Target, a Pseudomonas protein containing a peptidase S9 prolyl oligopeptidase catalytic domain: MPVIFFQGELDAVVVPQQTRDMVTALENNGIPVEAHYYPDERHGFRRAANQAHALEQEWKFYRRVMGLAD

Starting binder: IPALIAAMQKLVDDSAAFLRQVGKEDPDGKNEKAVARSQSIDKRSRKEFLAMAKRLARLSDKANRSTNPIRFQVIRN

A model of the two together, with the target as the first chain:
């Protein structure tokens, strides 16, 4: 099952290394995975520009998984 | 199916544009009222997106043609 991550780099609840480790494990199992890291976010996104970017990337990833045209 | 894909694209484009416009007043995410507004917009947009994605998955399964049942996971930390 393909997985996409959106991770704040300042997150103290789920630290970025946990996401990096999960990404590595998924890649090692041949699972399609994409991860986006936000240097100015903690746990729970607060910056609207980052929220917008995440929404756009989620839709782009969904289209890629589905084989839909850009 | 093409109409639903177009509706999803429009939702994402409109929501992203609206979020960026709202965010101009608080680019650092330090104003609690502005953050609450943008989080509300984001939550509503993602809820609507998910509803459309579920509909698209059902239609794709019924058509039984060029797509597998949609199974992907989003993790927002």

The site spans a target helix running from Ala48 to Met66, the loop before it, and the strand at the target's N-terminus. The binder lays two helices and their connecting loop across the helix and preceding loop, and pairs its C-terminal strand with the target's strand. All structures and outcomes here are computed, and none comes from an experiment.

## Variant 1: positions 29 and 32

The variant changing glycine 29 to alanine and glutamate 32 to alanine looks like a far worse binder than the starting design in the prediction. Both original residues engage target Arg46, Gly29 through a backbone hydrogen bond and Glu32 through a salt bridge. The variant cannot be placed reliably, and either substitution could be responsible.

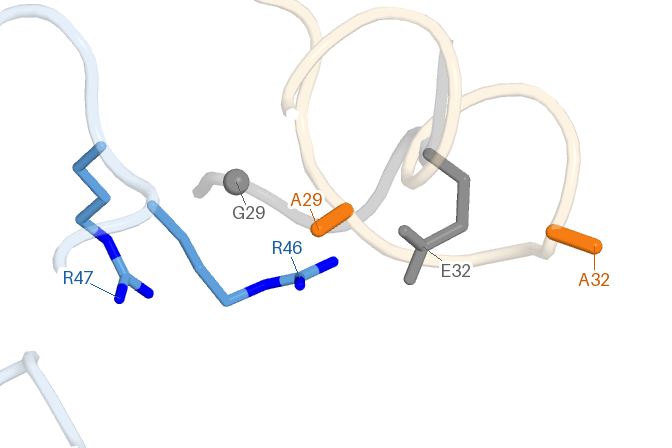
Glycine 29 and glutamate 32 to alanine, overlaid on the earlier pose, with old side chains gray, new ones orange and target Arg46 and Arg47 blue. These views use one predicted model apiece and draw its polar contacts as dashes; the description keeps to bonds found in a majority of the models.

## Variant 2: position 42

Aspartate 42 to asparagine is predicted to be affinity-neutral. Both residues rest against target Gln51, suggesting that this contact needs no charge. Nearby, binder Arg46 gains a salt bridge to target Glu58 without evident benefit.

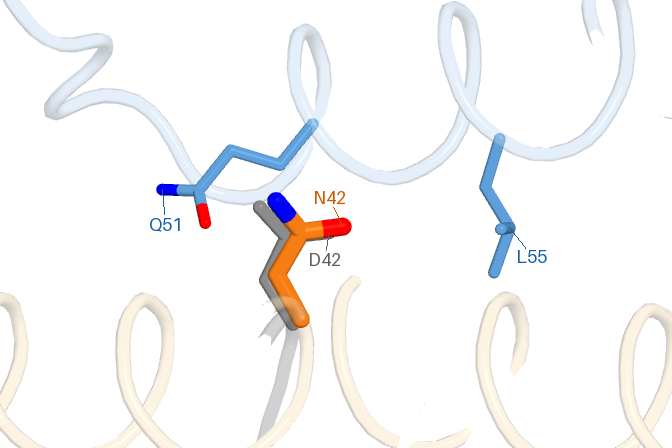
Aspartate 42 to asparagine, with target Gln51 and Leu55.

## Variant 3: position 29

Should glycine 29 be changed to glutamate, recognition of the target is expected to deteriorate sharply. Glu29 finds no stable partner, and the backbone hydrogen bonds from binder positions 28 and 29 to target Arg47 and Arg46 disappear. The loop may need a conformation that glycine adopts readily, which would also fit variant 1.

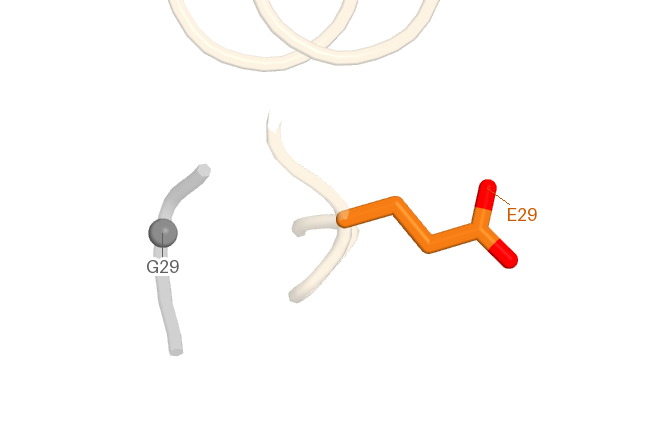
Glycine 29 to glutamate, with the old binder overlaid on the new pose and no target residue close enough to draw.

## Variant 4: positions 19 and 39

After changing leucine 19 to arginine and glutamine 39 to alanine, predicted binding is far worse than that of the best design so far. Arg19 keeps leucine's contacts with target Gln51 and Ala52, while Ala39 loses the hydrogen bond to the backbone of target Phe45. The cost could come from burying a charge, losing that bond, or both.

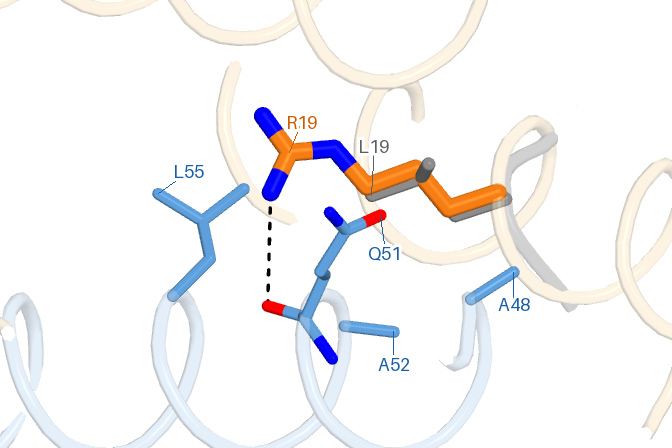
Leucine 19 to arginine, with target Ala48, Gln51, Ala52 and Leu55.

## Variant 5: position 19

With leucine 19 changed to histidine, modelled target binding is diminished. His19 retains target Gln51 and Ala52 and adds Ala48, although binder Asp42 loses contact with Gln51. A polar ring probably suits this alanine-rich surface less well than leucine does.

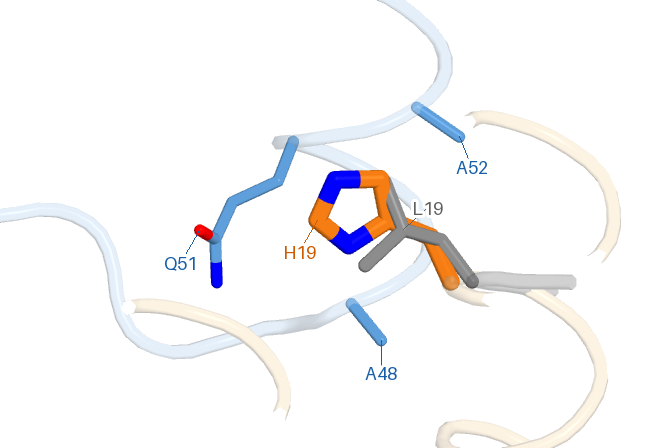
Leucine 19 to histidine, with target Ala48, Gln51 and Ala52.

## Variant 6: positions 42 and 76

Should aspartate 42 to asparagine and arginine 76 to tyrosine be adopted, the target is expected to be held about equally tightly. Asn42 still meets target Gln51. Tyr76 keeps target Phe6 and trades the salt bridge with Glu58 for packing against Phe45 and Ala54. Binder Arg46 now pairs with target Glu58, which may compensate.

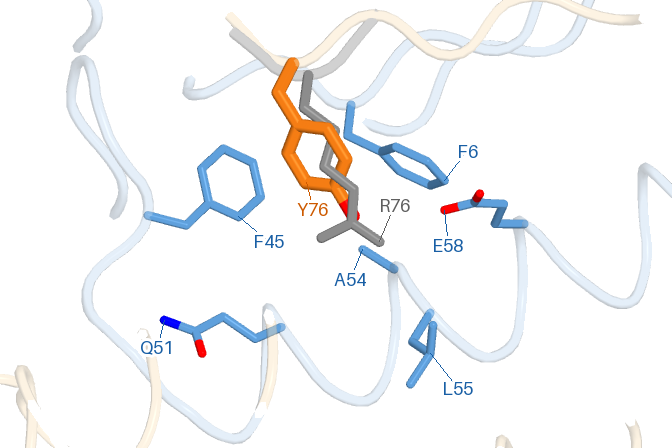
Arginine 76 to tyrosine, with target Phe6, Phe45, Ala54 and Glu58 among its neighbours.

## Variant 7: position 16

The alanine 16 to leucine variant is predicted to bind neither better nor worse than the best design so far. Leu16 adds target Leu55 to its contacts with Ala52 and Glu56, but binder Val12 loses Leu55. The larger side chain appears mainly to redistribute packing.

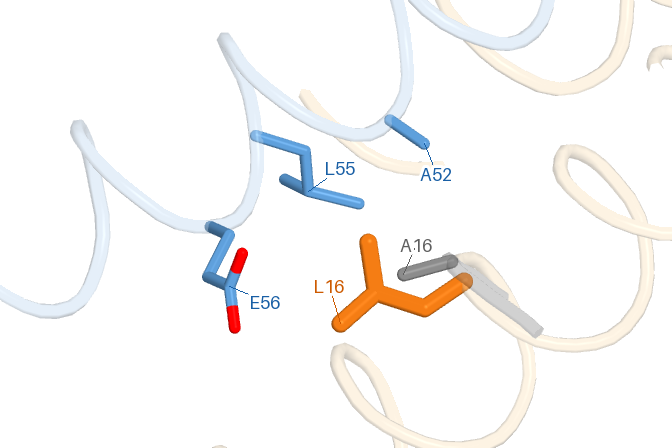
Alanine 16 to leucine, with target Ala52, Leu55 and Glu56.

## Variant 8: position 42

Aspartate 42 to phenylalanine is computed to leave affinity about the same. The ring keeps target Gln51 and reaches Leu55, and binder Arg46 again pairs with target Glu58. Position 42 thus seems to tolerate acidic, amide and aromatic side chains alike.

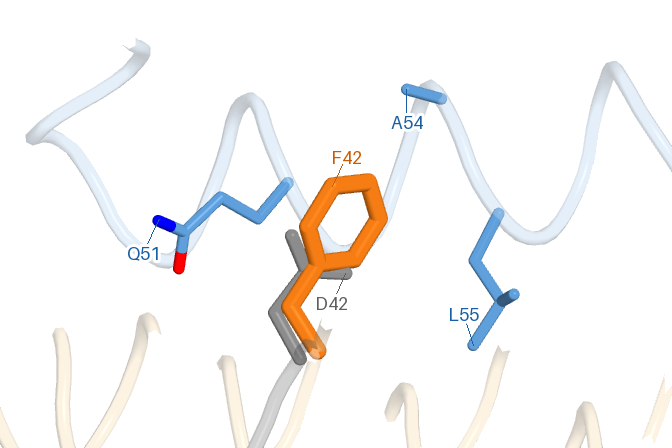
Aspartate 42 to phenylalanine, with target Gln51, Ala54 and Leu55.

## Variant 9: position 23

Should glycine 23 be changed to alanine, recognition is predicted to improve. Glycine only grazes target Ala48, whereas alanine sits against both Ala48 and Ala49, and binder Val22 also gains contact with Ala48. The methyl group probably fills a small gap and may stabilize the binder's first helix. Ala23 is carried forward, and this design is the new basis for comparison.

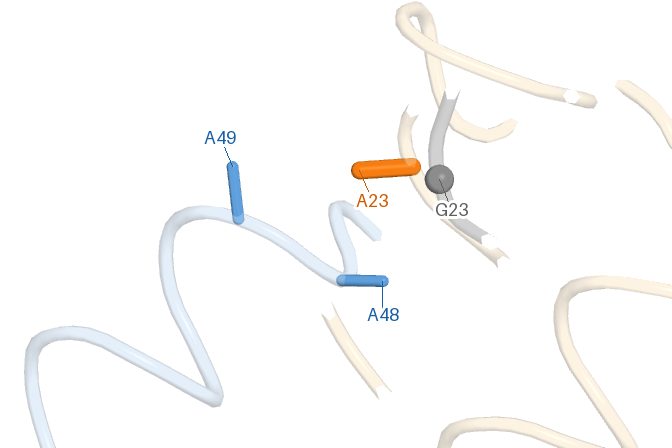
Glycine 23 to alanine, with target Ala48 and Ala49.

## Variant 10: positions 19 and 73

After changing leucine 19 to isoleucine and glutamine 73 to tryptophan, computed binding falls far below that of the best design so far. Ile19 keeps target Ala48 and Ala52 but loses Gln51. Trp73 preserves both the packing on target Met1 and Val3 and the backbone pairing with Pro2 and Ile4. The contacts hint at position 19, but neither isolate it nor explain so large a drop.

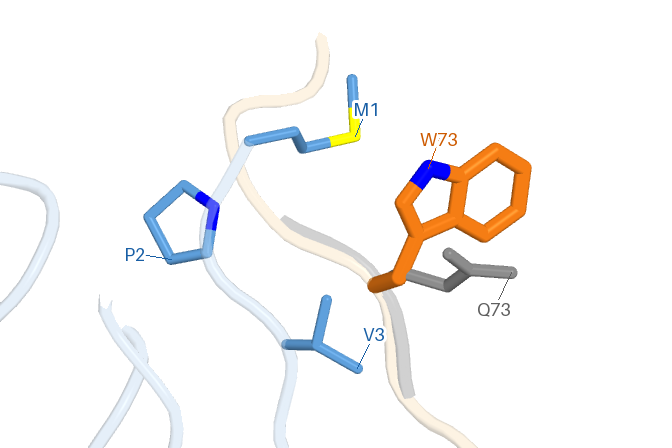
Glutamine 73 to tryptophan, with target Met1, Pro2 and Val3.

## Variant 11: positions 71 and 77

With arginine 71 changed to lysine and asparagine 77 to glutamine, predicted target binding is preserved. Lys71 still lies against target Met1. Gln77 loses asparagine's hydrogen bonds to target Gln7 and Thr19 but keeps the backbone bonds to Phe6 and Gly44, suggesting that backbone pairing matters more here.

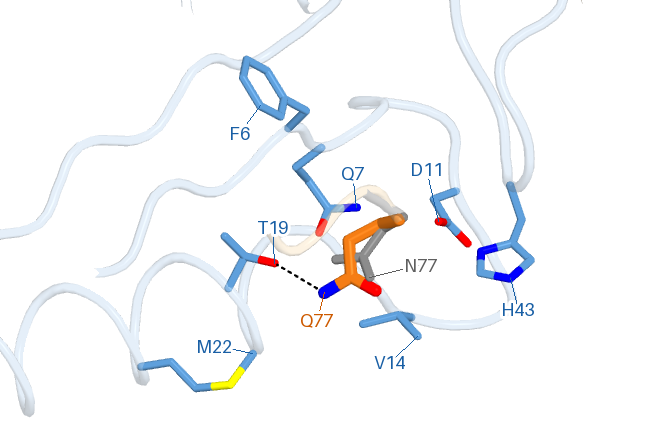
Asparagine 77 to glutamine, with target Phe6, Gln7, Val14 and Thr19 among its neighbours.

## Variant 12: positions 9 and 19

Should glutamine 9 to valine and leucine 19 to proline be adopted, the target is expected to be held more weakly. Val9 touches target Trp59 but cannot hydrogen-bond to it as glutamine does. Pro19 keeps target Ala48, loses Gln51 and Ala52, and may distort the binder's helix. The two effects cannot be separated.

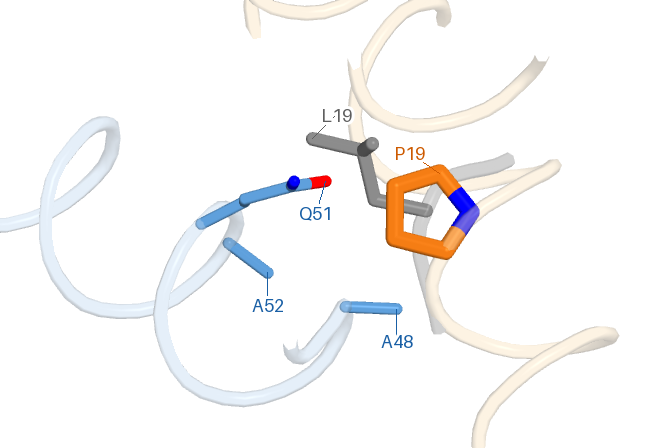
Leucine 19 to proline, with target Ala48, Gln51 and Ala52.

## Variant 13: positions 19 and 49

The variant changing leucine 19 to tyrosine and phenylalanine 49 to tyrosine is modelled as a far worse binder than the best design so far. No reliable pose emerges. A ring may crowd leucine's place against target Ala48, Gln51 and Ala52, or a hydroxyl may fit poorly where Phe49 meets target Glu58, Trp59 and Tyr62.

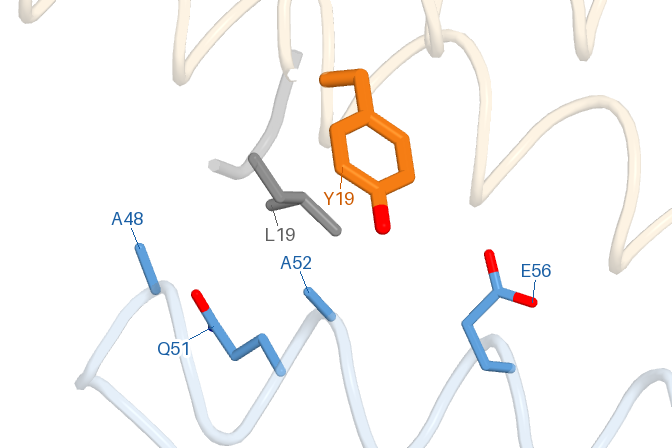
Leucine 19 to tyrosine, overlaid on the earlier pose, with target Ala48, Gln51, Ala52 and Glu56.

## Variant 14: position 23

Alanine 23 to tryptophan is predicted to reduce affinity. Trp23 still contacts target Ala48 and Ala49, but the adjoining binder loop loses the salt bridge from Asp28 to target Arg47 and the backbone bond from Gly29 to target Arg46. A methyl group seems to fit here, whereas an indole may displace the loop.

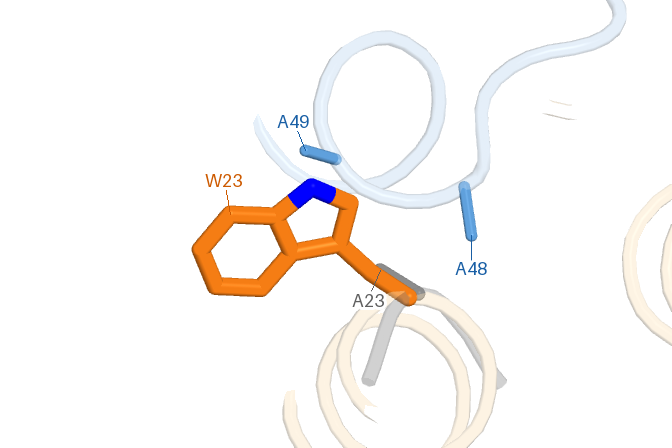
Alanine 23 to tryptophan, with target Ala48 and Ala49.

## Variant 15: position 53

Should alanine 53 be changed to lysine, modelled recognition deteriorates greatly. Ala53 lies against target Tyr62 and hydrogen-bonds to it through the backbone, while Lys53 makes no lasting contact. The pose shifts, and binder Ile5 and Gln9 lose interactions with target Trp59. This close approach probably leaves no room for a long, charged side chain.

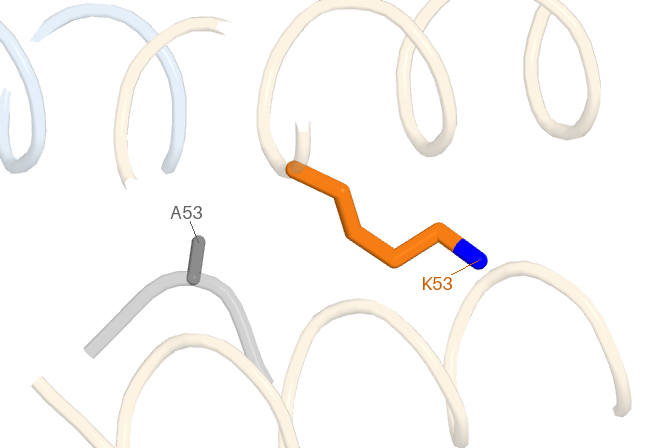
Alanine 53 to lysine, with the old binder overlaid on the new pose and no target residue close enough to draw.

## Variant 16: positions 28 and 42

After changing aspartate 28 to serine and aspartate 42 to asparagine, predicted binding is far worse than that of the best design so far. The complex has no dependable pose. Asn42 is neutral on the starting design, so the likelier cause is the loss of Asp28, which forms a salt bridge with target Arg47.

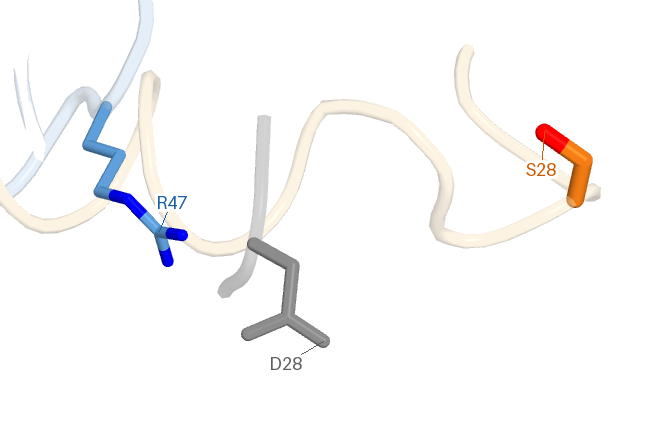
Aspartate 28 to serine, overlaid on the earlier pose, with target Arg47.

## Variant 17: positions 35 and 49

With valine 35 changed to isoleucine and phenylalanine 49 to leucine, computed target binding is enhanced. Ile35 still rests on target Arg46, and Leu49 keeps target Glu58, Trp59 and Tyr62. Binder Ser45, Leu56 and Phe72 gain contacts with target Leu55, Met66 and Val65, respectively, while Met8, Val12 and Pro27 lose some. The second helix may seat more closely, though neither substitution can be credited alone. Both are carried forward.

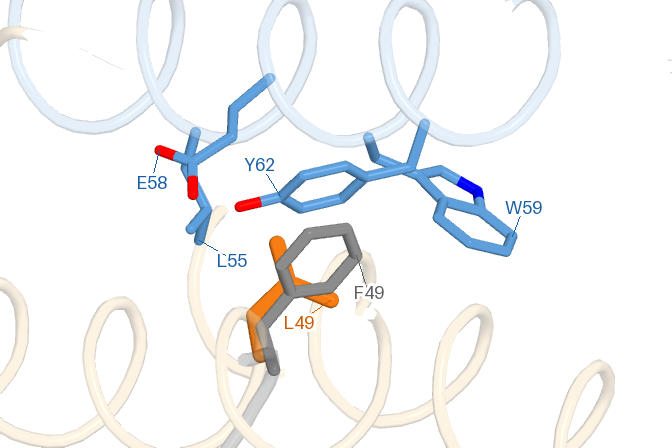
Phenylalanine 49 to leucine, with target Leu55, Glu58, Trp59 and Tyr62.

## Final design and target preferences

The best design overall combines Ala23, Ile35 and Leu49 and is predicted to bind far better than the starting design.

Final binder: IPALIAAMQKLVDDSAAFLRQVAKEDPDGKNEKAIARSQSIDKRSRKELLAMAKRLARLSDKANRSTNPIRFQVIRN

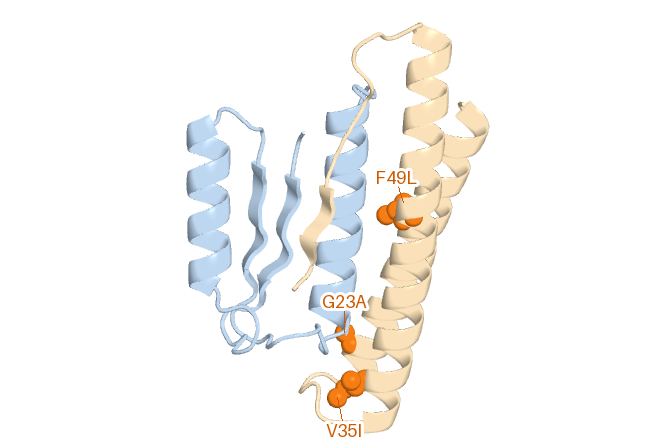
The final complex, with the target pale blue, the binder pale orange and the side chains that differ from the start as orange spheres.

The predictions favor compact, nonpolar side chains against the target helix. Its alanine-rich start suits binder Leu19 and Ala23, and every variant replacing Leu19 fares worse, although only histidine is tested alone. Around target Trp59 and Tyr62, the favored design uses Ile5, Met8, Val12, Leu49 and a small Ala53, with Gln9 supplying a hydrogen bond.

At the target loop containing Phe45, Arg46 and Arg47, the predictions favor keeping binder Gly29 and probably Asp28, with Ile35 and Gln39 alongside. Binder residues 73 to 77 pair with the target strand through their backbone and tolerate some side-chain changes, as do positions 16, 42 and 71. The substitutions to avoid, on these predictions, are a polar ring at 19, a bulky residue at 23, glutamate at 29 and lysine at 53.